# Edits to a minibinder against a bacterial large polyvalent protein-associated domain-containing protein

Target sequence: MDEDIFGKKDNSFNYQMLSRLKQDCNYFLGNGNRSERSLWAGSVDGQIAEMKSLWEQFSEDEKPEWLTYEEILDYEKKMKQDELKEEDK

Starting binder sequence: NLSPAERRRELQDELAYLEFQVRDAEAAYRRWKRKGAGYATIARQYKFMIRVLEKKIRRVQRLLAAQ

Here is the predicted structure of the unmutated complex.
Amino acid sequence: MDEDIFGKKDNSFNYQMLSRLKQDCNYFLGNGNRSERSLWAGSVDGQIAEMKSLWEQFSEDEKPEWLTYEEILDYEKKMKQDELKEEDK
Amino acid sequence: NLSPAERRRELQDELAYLEFQVRDAEAAYRRWKRKGAGYATIARQYKFMIRVLEKKIRRVQRLLAAQ
Repeated sequence: MDEDIFGKKDNSFNYQMLSRLKQDCNYFLGNGNRSERSLWAGSVDGQIAEMKSLWEQFSEDEKPEWLTYEEILDYEKKMKQDELKEEDK
Repeated sequence: NLSPAERRRELQDELAYLEFQVRDAEAAYRRWKRKGAGYATIARQYKFMIRVLEKKIRRVQRLLAAQ
């Protein structure tokens, strides 16, 4: 267990999980054709909530450089965008 | 509304995506398990991820079979 004795075990898996959550968002917005089934969490709201929660668990100097909170908010906007297209206004 | 053929193609693409994700998680699992018993907790976390992905694969396979 000392392999992650300095707290890095949780960070190693947590970085990988966050990366996977992001990959599923990209799939949803692309080839996944907005299918919630393809999301790790099974729904848009759940997916975004898990990304925010996991991202916030990192201390400020450990936040991943490849994902900012602003980008998570952008995923949320894009993934919830269907009502904008339906209204045409 | 997707045609039956379009729906089948989407499910096949989703299956390929999930299979890629499982292989990536399996590689990570093997890497951490190879480090020995001191890394069992993180290896188990990847094993859990694999089990979730395999369940999603079985669901997609059932949907394909129902086509």

All structures and binding effects described here were predicted by computation, not measured in a laboratory.

## Glycine 38 to methionine and arginine 59 to tryptophan

The binder's loop residue Gly38 made no lasting contact, while Arg59, in helix 2, lay against target Arg37 and hydrogen-bonded to its backbone. This mutant was predicted to bind far less tightly than the starting design, and both edits were dropped. It could not be placed reliably on the target. Either the bulky indole or the loss of a flexible loop glycine could have been responsible.

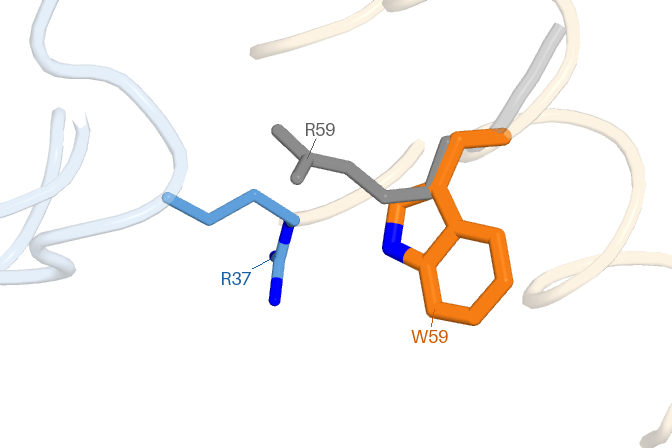
Arginine 59 to tryptophan near target Arg37, with the mutant laid onto the earlier pose (old side chain gray, new one orange, target residues blue). In every panel, a dashed line is a polar contact in that particular model; some don't hold up in repeat predictions, and the text doesn't count them.

## Isoleucine 42 to threonine

Binder Ile42, in helix 2, rested against target Phe13. With threonine there, predicted binding was roughly maintained, and the starting design was kept. Thr42 only grazed target Asp10, and binder Arg7 came near the like-charged target Arg37. The hydrophobic contact made by Ile42 was apparently dispensable.

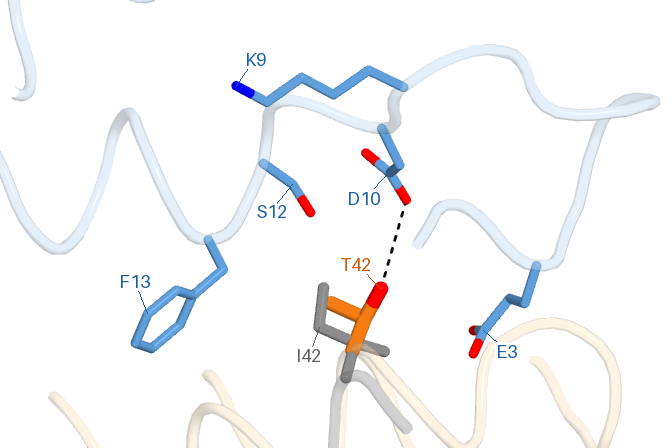
Isoleucine 42 to threonine, with target Glu3, Lys9, Asp10, Ser12 and Phe13.

## Valine 52 to alanine

Binder Val52, in helix 2, sat against target Trp40. The mutant's predicted interface was worse than that of the starting design, so valine stayed. Ala52 still reached Trp40, but a lone methyl group probably covered less of the indole than branched valine had.

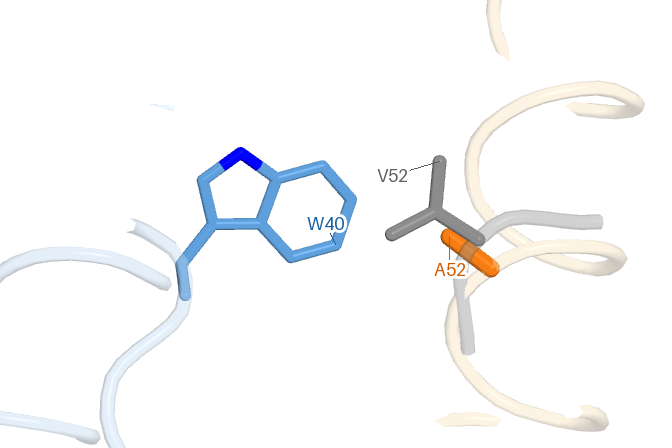
Valine 52 to alanine, beside target Trp40.

## Glutamate 10 to isoleucine

Binder Glu10, in helix 1, lay against target Asn33 and hydrogen-bonded to it. According to the prediction, isoleucine made the binder better at holding the target, and this mutant became the best design so far. Ile10 kept the contact without the hydrogen bond. Nonpolar packing may have suited this target loop better than a carboxylate, which is costly to strip of water.

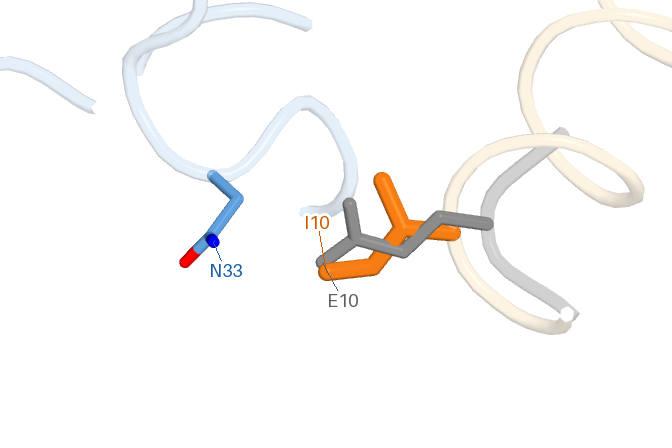
Glutamate 10 to isoleucine, beside target Asn33.

## Alanine 25 to asparagine and lysine 56 to alanine

Binder Ala25, in helix 1, had no regular partner on the target. Lys56, in helix 2, lay along target Trp40 and hydrogen-bonded to the backbone of Leu39 and Trp40. The mutant was expected to bind far less tightly than the best design so far and was discarded. Its position on the target was uncertain. Alanine could replace neither the long chain nor the amine of lysine, a plausible cause, although asparagine might also have weakened helix 1.

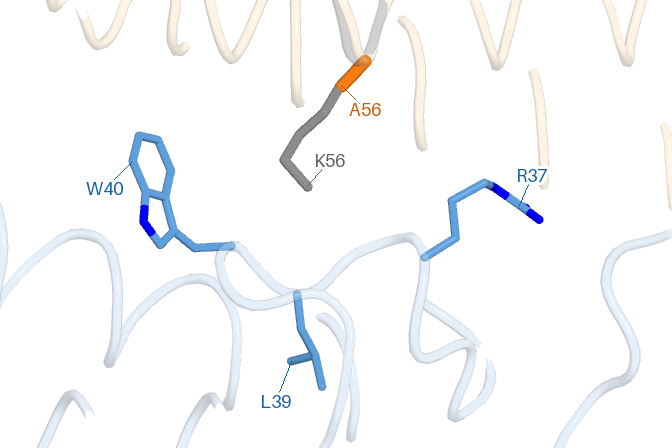
Lysine 56 to alanine, with the mutant laid onto the earlier pose near target Arg37, Leu39 and Trp40.

## Isoleucine 42 to leucine and leucine 63 to proline

In the best design so far, binder Ile42 no longer touched the target consistently, while Leu63, near the end of helix 2, contacted target Arg37. With both edits applied, predicted binding was greatly reduced, and neither was kept.

Leu42 reached target Phe13, and binder Tyr46 gained a hydrogen bond to target Gln16. However, Pro63 lost touch with the target, as did binder Arg59 with Arg37 and binder Trp32 with Ser12. Proline lacks the amide hydrogen that a helix needs, making it the likelier culprit, though it was not tested separately.

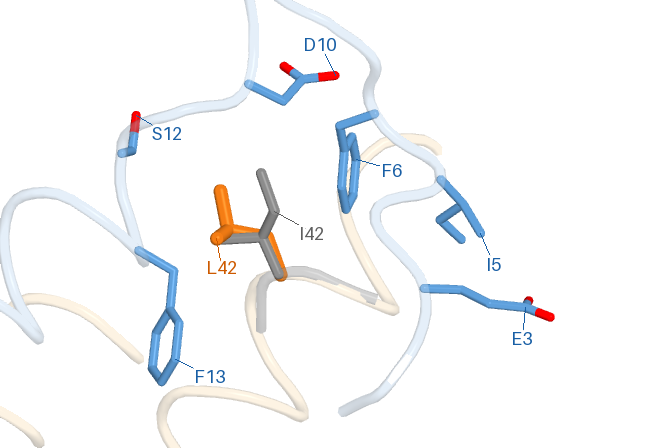
Isoleucine 42 to leucine, with target Glu3, Ile5, Phe6, Asp10, Ser12 and Phe13.

## Leucine 2 to phenylalanine and valine 52 to leucine

Binder Leu2, in the N-terminal loop, brushed target Asn33, and Val52 met target Trp40. The modelled interface was far worse than that of the best design so far, and the pair was rejected. No dependable binding arrangement emerged. Since alanine at position 52 had also fared worse, valine may have been about the size that fitted against Trp40, but an effect of Phe2 could not be excluded.

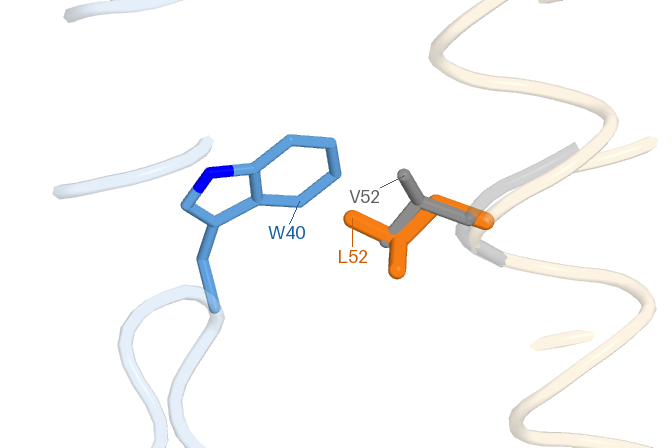
Valine 52 to leucine, with the mutant laid onto the earlier pose beside target Trp40.

## Alanine 28 to serine

Binder Ala28, in helix 1, did not engage the target. According to the prediction, serine made the binder about equally good at holding the target, and it was not adopted. Ser28 found no partner either, consistent with a small change outside the interface mattering little.

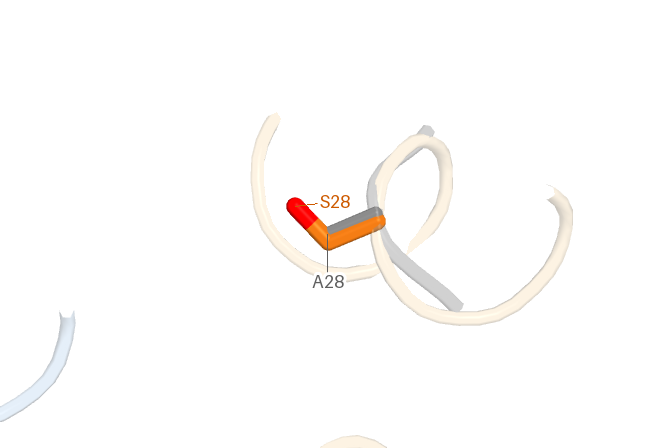
Alanine 28 to serine, with no target residue close enough to be drawn.

## Methionine 49 to glutamate

Binder Met49, in helix 2, nestled among target Phe13, Met17, Arg20 and Trp40. Taken alone, glutamate was predicted to give much weaker binding than the best design so far, so methionine stayed. The mutant could not be positioned with confidence. Burying a charge in this largely hydrophobic patch probably cost more than any pairing with Arg20 could repay.

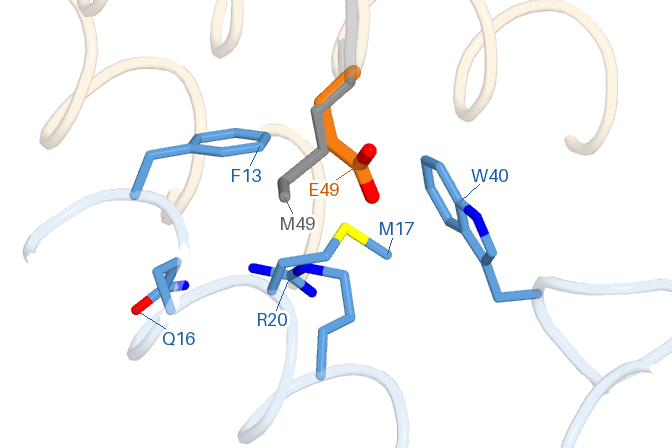
Methionine 49 to glutamate, with the mutant laid onto the earlier pose among target Phe13, Gln16, Met17, Arg20 and Trp40.

## Arginine 59 to histidine

In the best design so far, binder Arg59 leaned on target Arg37 without its original hydrogen bond. With histidine in its place, predicted binding fell sharply, and the edit was dropped. The mutant had no well-defined placement. As with tryptophan, a rigid ring may have been unable to follow Arg37 the way a long, flexible side chain could.

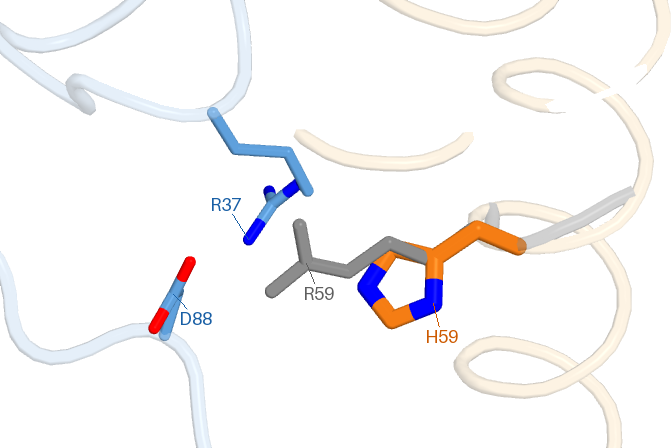
Arginine 59 to histidine, with the mutant laid onto the earlier pose near target Arg37 and Asp88.

## Tryptophan 32 to phenylalanine

Binder Trp32, in helix 1, touched target Ser12. The predicted interface was about equal to that of the best design so far, and tryptophan was retained. Phe32 preserved the contact, and binder Tyr46 gained a hydrogen bond to target Gln16. The smaller ring seemed sufficient here.

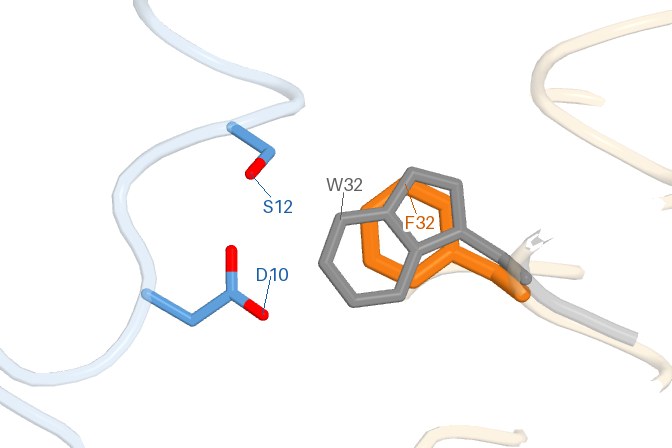
Tryptophan 32 to phenylalanine, with target Asp10 and Ser12.

## Leucine 2 to lysine and glutamate 14 to tyrosine

Binder Leu2 only skimmed target Asn33. Glu14, in helix 1, lay against target Arg37 and formed a salt bridge with it, while its own backbone hydrogen-bonded to target Tyr27. According to the prediction, these edits made the binder far worse at holding the target, and they were discarded. The complex could not be modelled reliably. Tyrosine could not supply the salt bridge, a likely cause, although both mutants that replaced Leu2 had fared badly.

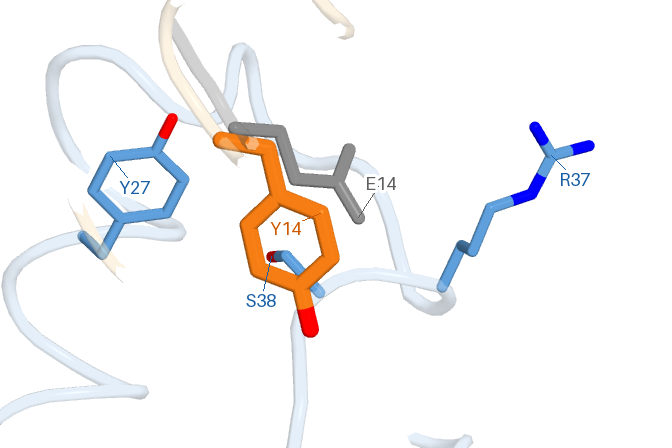
Glutamate 14 to tyrosine, with target Tyr27, Arg37 and Ser38.

## Glutamine 21 to asparagine and aspartate 24 to glutamate

In helix 1 of the binder, Gln21 contacted target Arg20, and Asp24 hydrogen-bonded to target Gln16. The mutant was expected to bind less tightly than the best design so far and was not carried forward. It adopted a different pose, with both Asn21 and Glu24 against target Phe13. Polar groups probably suited that aromatic surface less well than their former partners, but the rearrangement could not be assigned to either edit.

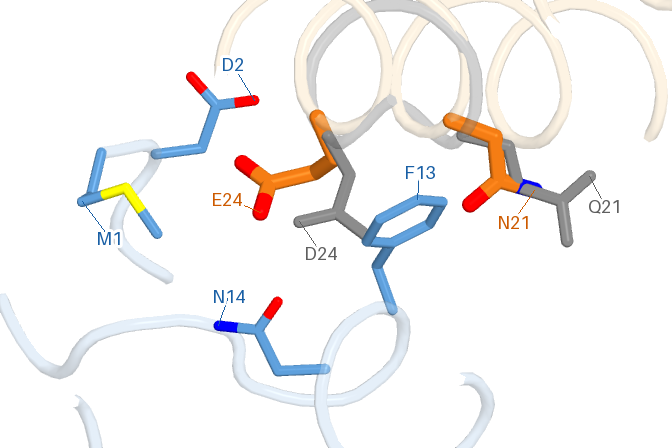
Glutamine 21 to asparagine and aspartate 24 to glutamate, with the old binder laid onto the new pose near target Met1, Asp2, Phe13 and Asn14.

## Glutamate 14 to glutamine and phenylalanine 20 to threonine

Binder Glu14 held the salt bridge to target Arg37, whereas Phe20, also in helix 1, made no persistent contact. With both edits applied, computed binding was greatly reduced, and neither was kept.

The pose shifted. Gln14 retained the backbone hydrogen bond to target Tyr27 and hydrogen-bonded to target Ser35 and Arg37, but the salt bridge was gone and binder Arg59 lost its contact with Arg37. Thr20 remained unengaged. Together with the tyrosine mutant, this suggested that the negative charge at position 14 mattered, though threonine could also have destabilized the helix.

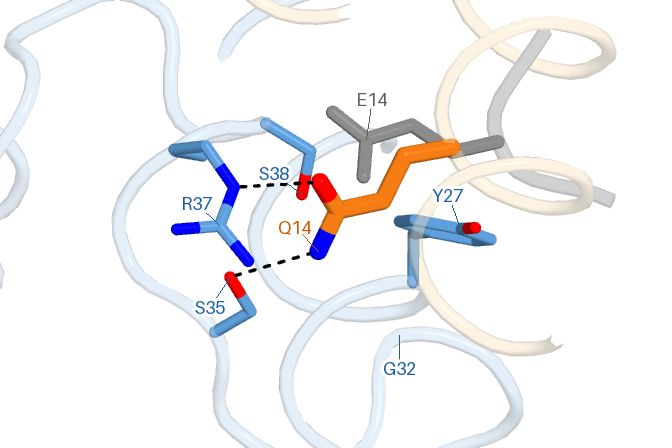
Glutamate 14 to glutamine, with target Tyr27, Gly32, Ser35, Arg37 and Ser38.

## Arginine 59 to phenylalanine

Binder Arg59 lay alongside target Arg37. The predicted interface with phenylalanine was far worse than that of the best design so far, so arginine stayed. No trustworthy placement was found. Although aromatic rings can stack against arginine, every ring tried here had fared poorly, suggesting a need for arginine's reach, flexibility or charge.

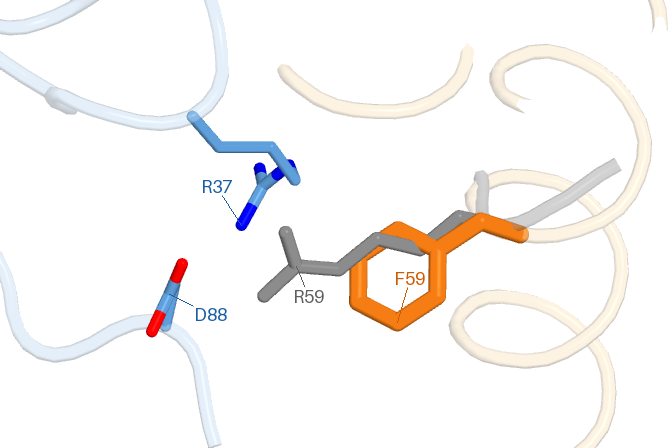
Arginine 59 to phenylalanine, with the mutant laid onto the earlier pose near target Arg37 and Asp88.

## Glutamine 21 to asparagine and tyrosine 46 to phenylalanine

Binder Gln21 rested on target Arg20, and Tyr46, in helix 2, lay against target Phe13 and Gln16. According to the prediction, the pair made the binder better at holding the target, and both edits were kept.

Asn21 stayed against Arg20 and added a hydrogen bond to it. Phe46 preserved both of tyrosine's contacts, while binder Met49 lost touch with Arg20. The shorter amide may have been better placed, and removing the hydroxyl may have suited the surface around Phe13. Neither edit could be credited alone, and Asn21 had earlier fared worse when paired with Glu24.

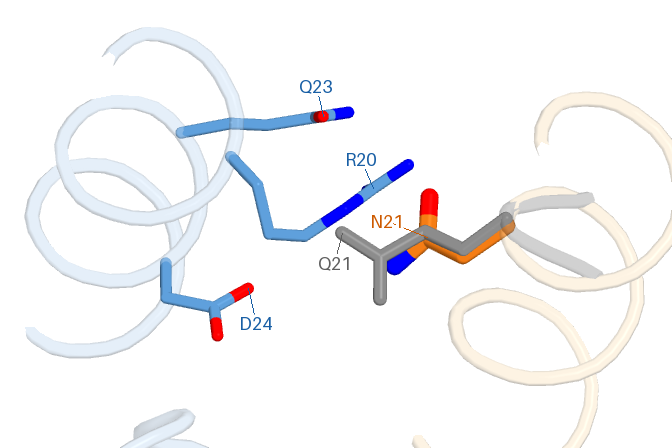
Glutamine 21 to asparagine, with target Arg20, Gln23 and Asp24.

## What the predictions favored against this target

The best design overall combined glutamate 10 to isoleucine, glutamine 21 to asparagine and tyrosine 46 to phenylalanine. Its interface was modelled with confidence and ranked above that of the starting design.

Final binder sequence: NLSPAERRRILQDELAYLEFNVRDAEAAYRRWKRKGAGYATIARQFKFMIRVLEKKIRRVQRLLAAQ

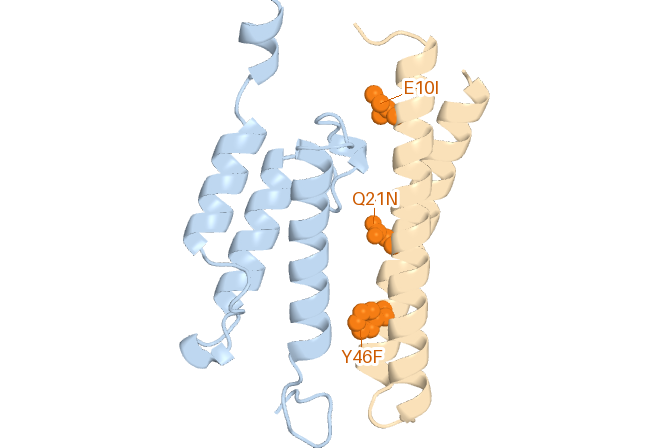
The final complex, with the target pale blue, the binder pale orange and side chains that differ from the start as orange spheres.

The predictions favored a hydrophobic face on binder helix 2 over target Phe13, Met17 and Trp40, with Met49 at its center, aromatic Phe46 and medium-sized Val52 on either side, and Leu53 nearby. Long side chains extended this face: binder Lys56 reached the backbone of target Leu39 and Trp40, while Arg59 and Leu63 met target Arg37.

On binder helix 1, they favored nonpolar Ile10 against target Asn33, acidic Glu14 opposite target Arg37, and Asn21 and Asp24 paired with target Arg20. Binder Asp13 and Tyr17, never edited, added hydrogen bonds to target Tyr27 and to target Gln23 and Asp24, respectively. Binder positions 28, 32 and 42 tolerated serine, phenylalanine and threonine, respectively.

The predictions most clearly disfavored a negative charge at binder position 49, rings at 59 and shrinking Val52. Less certainly, because these edits came in pairs, they argued against neutralizing Glu14, truncating Lys56, enlarging Val52 or placing proline at 63.